# Mutations in a minibinder against a bacterial lysozyme

The target is a bacterial lysozyme.

Target sequence: MEKLKQQLTNHEGVELMPYLCTSGELTIGVGRNLARRGITAQEADFMLENDIALFTELVTNSIDTSQCNEPRLAVLINMAFNLGITGLLKFKNTLHAVEFGQYDLAAAEMLNSKWASQVGDRATQLSLQMETGLWQGVSTKECN

Starting binder sequence: MSEQLERMIDRVAEAIEDPNATAEEIRELIEAAVEEAYSDPENSPIAQELIKAVLEDEDGEDGDGGDSEEDKRSRLQLRLRAIIKKLRQ

All structures and outcomes described here are computed predictions that have not been checked by measurement.

## E31→Y + Y38→I + Q48→I

In the starting binder, E31 hydrogen-bonds to target I85 and T86, Y38 rests against target L54, E57 and L58, and Q48 grazes target S62. The triple mutant is classified as strongly affinity-reducing in the prediction. No reliable binding arrangement emerges, and the starting design remains the current lead. Lost hydrogen bonds or aromatic packing could each contribute.

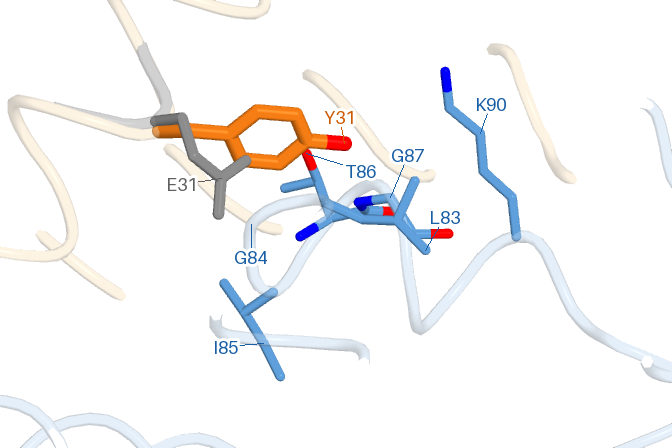
E31→Y overlaid on the earlier pose near target G84, I85 and T86, with the old side chain gray, the new one orange and the target blue. Only one of the repeated predictions is pictured each time, with dashes for its possible hydrogen bonds; the text follows the consensus of the predictions, so the two can differ.

## I84→V

Binder I84, in helix 4, has no stable target contact. Summary for I84→V: a predicted setback. The binder's placement becomes uncertain. Interface contacts do not explain this, although a smaller side chain might loosen the binder's own fold.

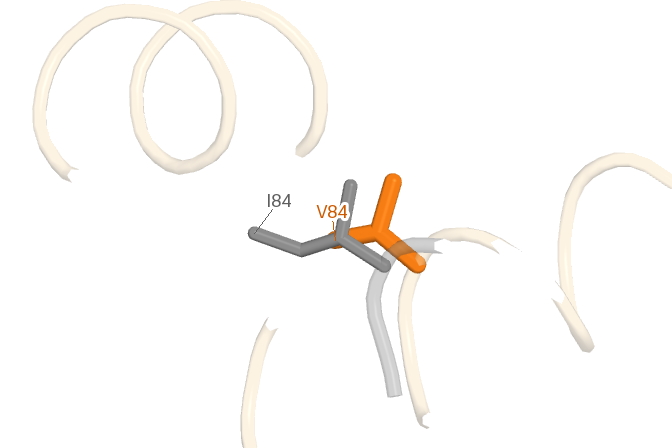
I84→V, with no target residue near enough to draw.

## E31→W + V34→K + V54→F

Binder E31 bonds to the target's I85–T86 backbone, V34 lightly touches target L58 and I85, and V54 lies against target T86. With these mutations, the binder is expected to bind far worse. It has no dependable pose, and added bulk, added charge or lost hydrogen bonds could be responsible.

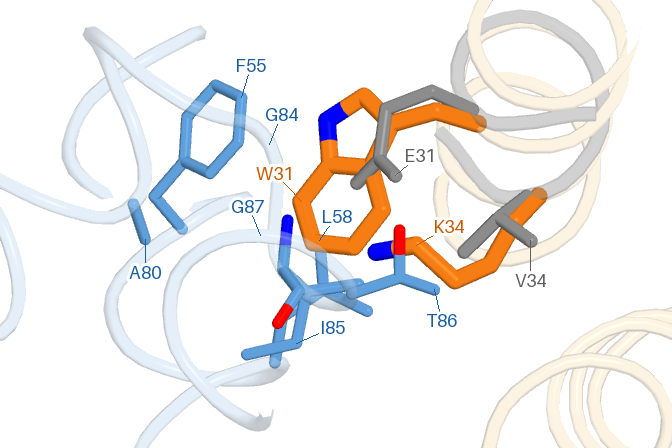
E31→W + V34→K overlaid on the earlier pose near target L58, I85 and T86.

## E31→Q

Binder E31, in helix 2, hydrogen-bonds to the side chain of target T86 as well as the nearby backbone. Mutant: E31→Q; predicted classification: strongly affinity-reducing. The complex can no longer be placed with confidence. Glutamine has nearly the same shape as glutamate, which suggests that the site needs the carboxylate, a strong acceptor for backbone NH groups.

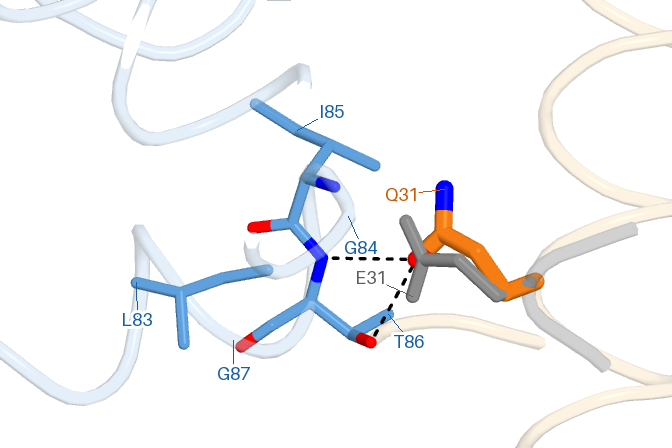
E31→Q beside target G84, I85 and T86.

## S44→K

Binder S44, in helix 3, makes no lasting target contact. In summary, S44→K is a predicted improvement, and this design becomes the current lead. K44 forms a salt bridge with target E57, and binder D59 gains another with target K92. The long, positive side chain probably reaches a charge that serine cannot.

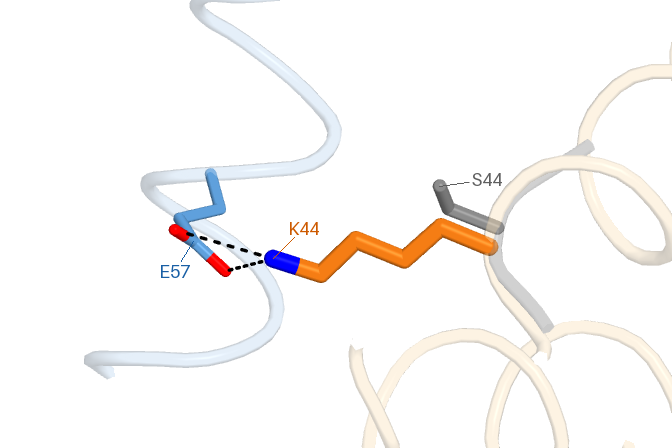
S44→K beside target E57.

## S39→R

Binder S39, in helix 2, only brushes target L54. With S39→R, the binder ends up binding better in the model, and the mutation is kept. R39 lightly touches target D51 and L54, while binder L55 regains contact with target T86. Attraction to the acidic D51 may help, although no salt bridge appears.

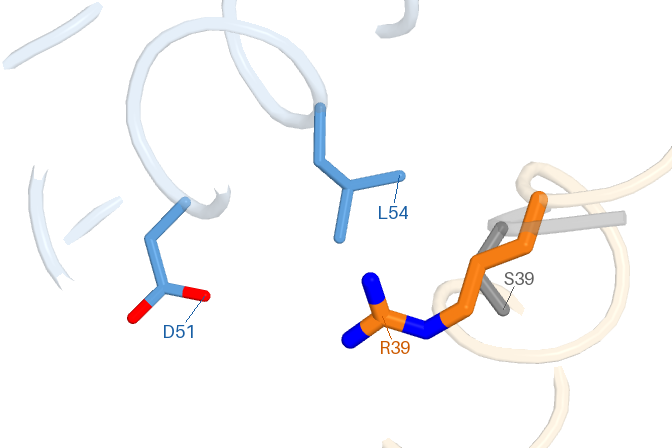
S39→R beside target D51 and L54.

## L55→V

Binder L55, in helix 3, sits against target T86 and L89. The L55→V mutant is predicted to be affinity-neutral and is not adopted here. Of those two contacts, valine keeps only L89, so a small hydrophobic side chain appears sufficient.

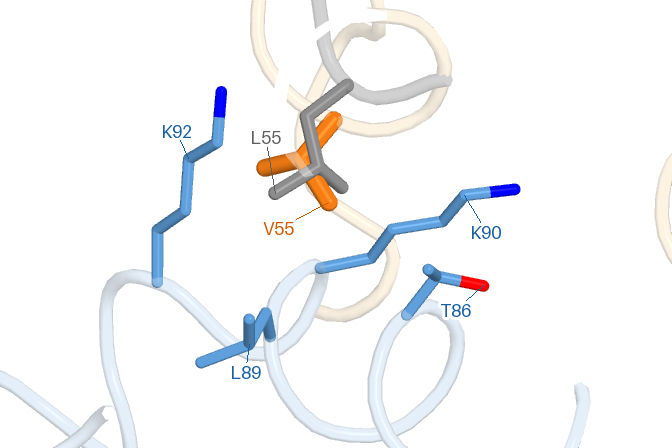
L55→V near target T86 and L89.

## R27→E + D62→G

Binder R27, in helix 2, lies near the like-charged target K90, and loop residue D62 has no stable contact in the current lead. Summary for the pair: a predicted improvement, and both are carried forward. E27 forms a salt bridge with target K90, and G62 bonds to that lysine backbone to backbone. Binder E61 gains hydrogen bonds to target K92 and N93, while L55 leaves target T86. Charge reversal and glycine's flexibility are both plausible causes.

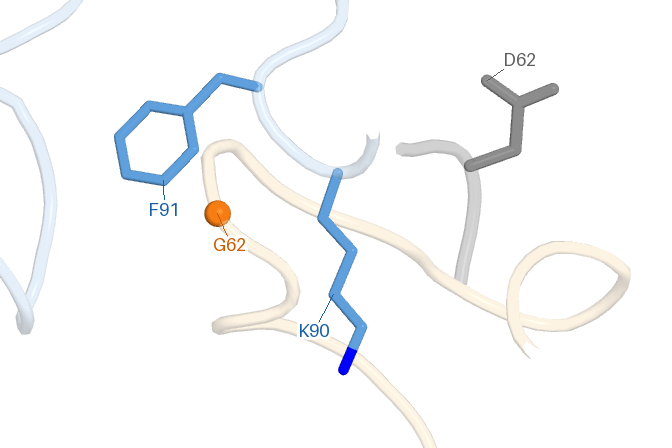
D62→G near target K90 and F91, with the old binder overlaid on the new pose.

## E31→Y + Y38→N + L55→Q

Binder E31 bonds to target I85 and T86, Y38 contacts target E57, L58 and N61, and L55 meets target L89 and K90. As for this combination, the binder is predicted to bind far worse. No trustworthy pose remains. Losing the carboxylate may be enough, so little can be inferred about the other mutations.

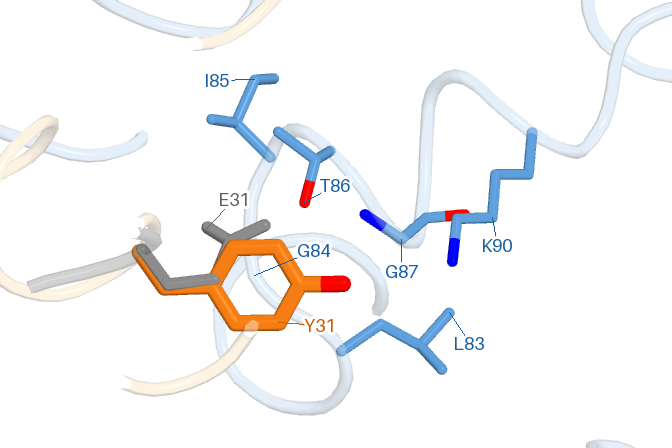
E31→Y overlaid on the earlier pose near target G84, I85 and T86.

## V54→Y

Binder V54, in helix 3, rests on target T86. Mutant: V54→Y; predicted classification: affinity-reducing. Tyrosine keeps that contact and hydrogen-bonds to target K90. However, binder E58 loses its salt bridge to that lysine, and E61 loses contacts with target F91 and K92. The ring seems to cost the neighboring loop more than it adds.

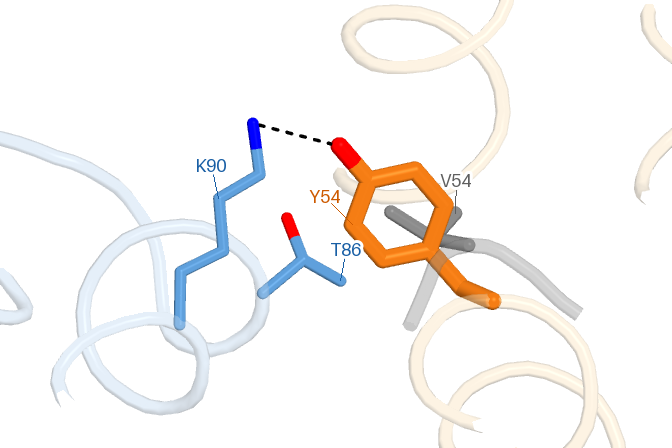
V54→Y beside target T86 and K90.

## V34→M + G63→Q

Binder V34, in helix 2, grazes target L58 and I85, and loop residue G63 grazes target K90. Overall, the pair is a large predicted setback. M34 presses against target I85, while Q63 finds no stable partner. Binder Y38, E58 and E61 lose interactions with target N61, K90 and F91, respectively. Either crowding or a stiffer loop could explain these losses.

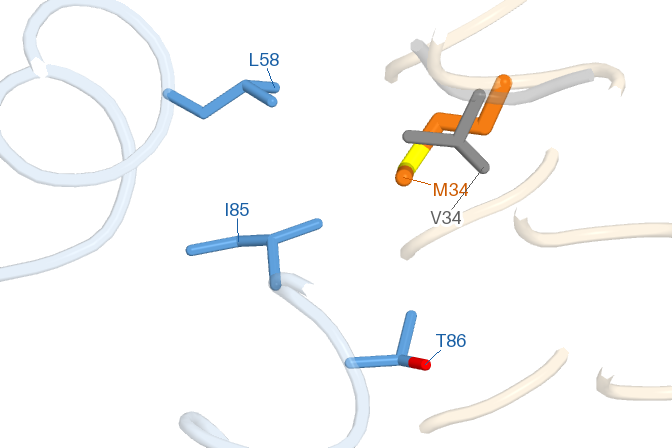
V34→M near target L58, I85 and T86.

## E35→V + L55→F

Binder E35, in helix 2, lies against target L54 and F55, and binder L55 against target L89 and K90. With both mutations, the modelled binding ends up far weaker. V35 keeps the same partners, while the new phenylalanine touches only target L89. The ring may fit poorly, or valine may destabilize helix 2, but the contacts do not settle this.

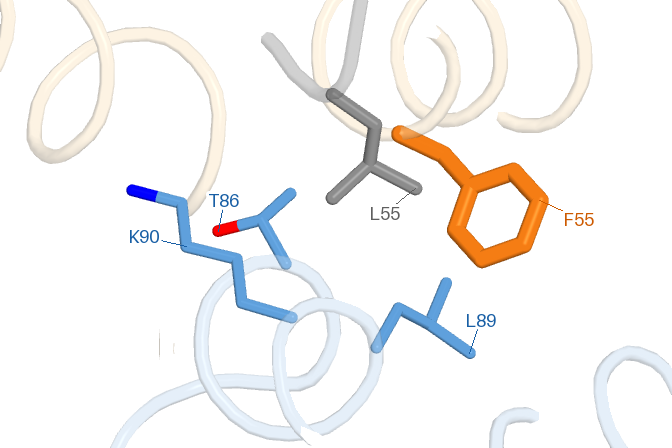
L55→F near target T86, L89 and K90.

## E27→W + L55→W + G63→E

Binder E27 forms a salt bridge with target K90, L55 contacts target L89 and K90, and G63 brushes that same lysine. The predicted classification is strongly affinity-reducing. W27 touches target K90 without pairing charges, W55 meets target L89 and K92, and E63 has no stable partner. Binder E61 loses hydrogen bonds to target N93 and T94. The lost salt bridge and disturbed loop may both matter.

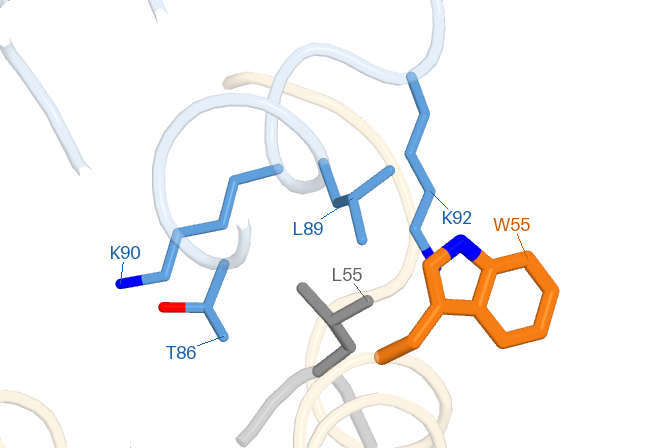
L55→W near target L89, K90 and K92.

## E35→Q + L55→V + E61→N

Binder E35 contacts target L54 and F55, and L55 contacts target L89 and K90. In the binder's loop, E61 bonds to target K92, N93 and T94 but sits near the target's acidic E109. Summary for the three: a predicted improvement, giving a new current lead.

Q35 keeps its partners, and V55 touches target T86 and L89 and bonds through its backbone to target K92. Binder N61 retains the backbone bonds and adds one to target E109, although binder E58 loses its salt bridge. Relief of charge repulsion is a plausible reason, but this design does not separate the mutations.

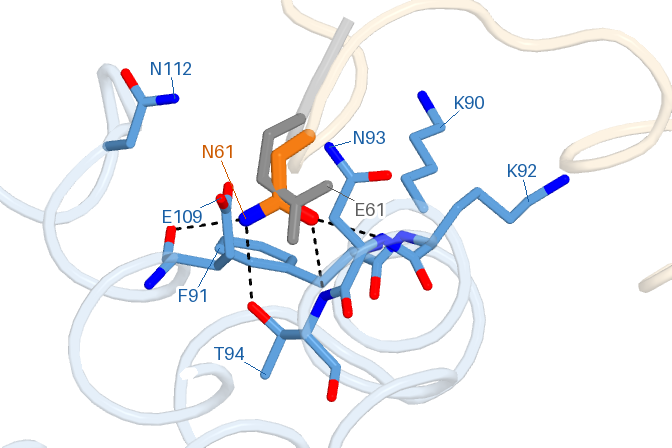
E61→N near target K92, N93, T94 and E109.

## K44→Y

Binder K44 pairs its charge with target E57. As for K44→Y, the binder is expected to bind about as well as before, and lysine stays. Tyrosine hydrogen-bonds to the same glutamate, which apparently compensates for the salt bridge.

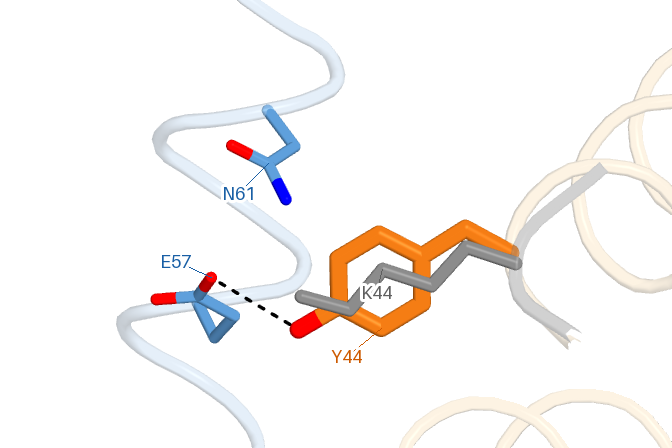
K44→Y near target E57 and N61.

## Q35→E + N61→D

Binder Q35 rests on target L54 and F55, and binder N61 bonds to the target backbone at K92, N93, T94 and E109. This mutant is classified as affinity-reducing in the model. E35 keeps its partners, but D61 has no stable contact, and binder V55 and D64 also lose interactions. Added negative charge may unsettle the loop.

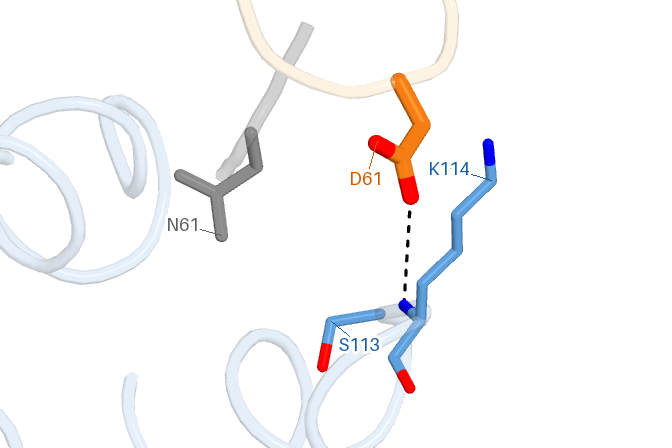
N61→D near target S113 and K114, with the old binder overlaid on the new pose.

## N61→D

Binder N61, which bonds to the backbone of target E109 among others, now changes alone. Summary for N61→D: a predicted setback. Aspartate keeps the bonds to target K92, N93 and T94 but loses the one to E109, and binder G62 and D64 lose bonds to target K90 and K114. The likely reason is that aspartate lacks the amide's hydrogen-bond donor and repels the nearby glutamate.

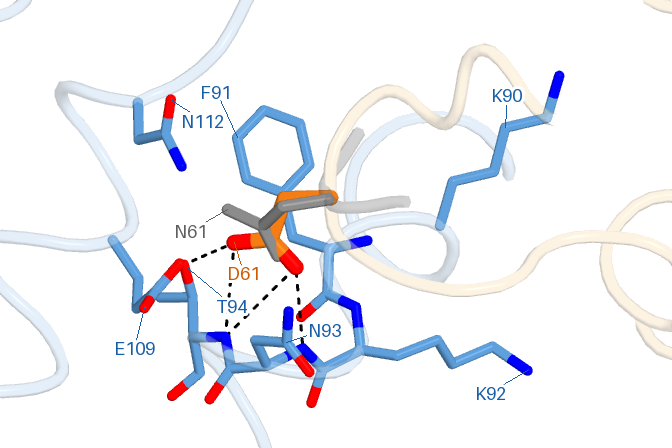
N61→D near target K92, N93, T94 and E109.

## Q35→E + I51→F

Binder Q35 contacts target L54 and F55, and I51, in helix 3, contacts target I85. With this pair, predicted binding ends up far weaker. E35 keeps its partners, F51 meets target L89 instead of I85, and binder V55 and D64 lose packing against target T86 and K114. Earlier leads tolerate E35, so the bulky ring is the likelier cause, though it is not tested alone.

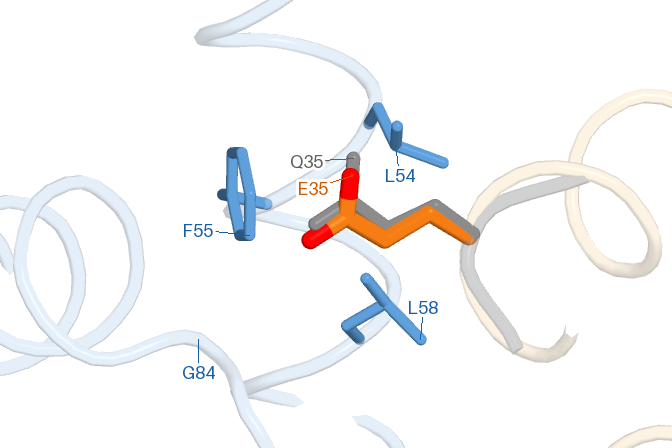
Q35→E near target L54 and F55.

## What the predictions favor

The best design carries R27→E + E35→Q + S39→R + S44→K + L55→V + E61→N + D62→G and is predicted to bind far better than the start.

Final binder sequence: MSEQLERMIDRVAEAIEDPNATAEEIEELIEAAVQEAYRDPENKPIAQELIKAVVEDEDGNGGDGGDSEEDKRSRLQLRLRAIIKKLRQ

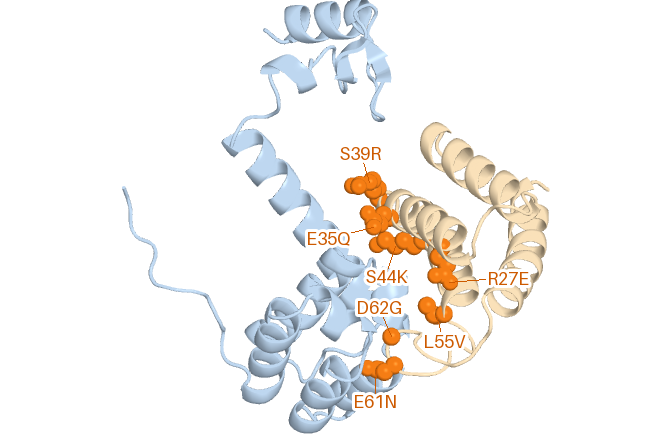
The final complex, with the target pale blue, the binder pale orange and side chains that differ from the start as orange spheres.

The predictions favor a glutamate at binder position 31, facing the target's I85–T86 backbone, where even glutamine is a poor substitute. Around it, binder Q35 and Y38 cover the target helix bearing L54 and L58, while compact aliphatic residues at binder positions 51, 54 and 55 meet target I85, T86 and L89.

They also favor complementary polar groups on the binder: an acid at 27 for target K90, arginine at 39 near target D51, and lysine or tyrosine at 44 for target E57. The preferred loop has a neutral amide at 61, able to donate and accept hydrogen bonds, followed by glycine.

The predictions argue against negative charge near target E109, a tyrosine at binder position 54 and trimming binder I84 to valine. Aromatic residues at binder positions 51 and 55 and larger residues at 34 and 63 also look unfavorable, although that evidence comes only from combined mutations.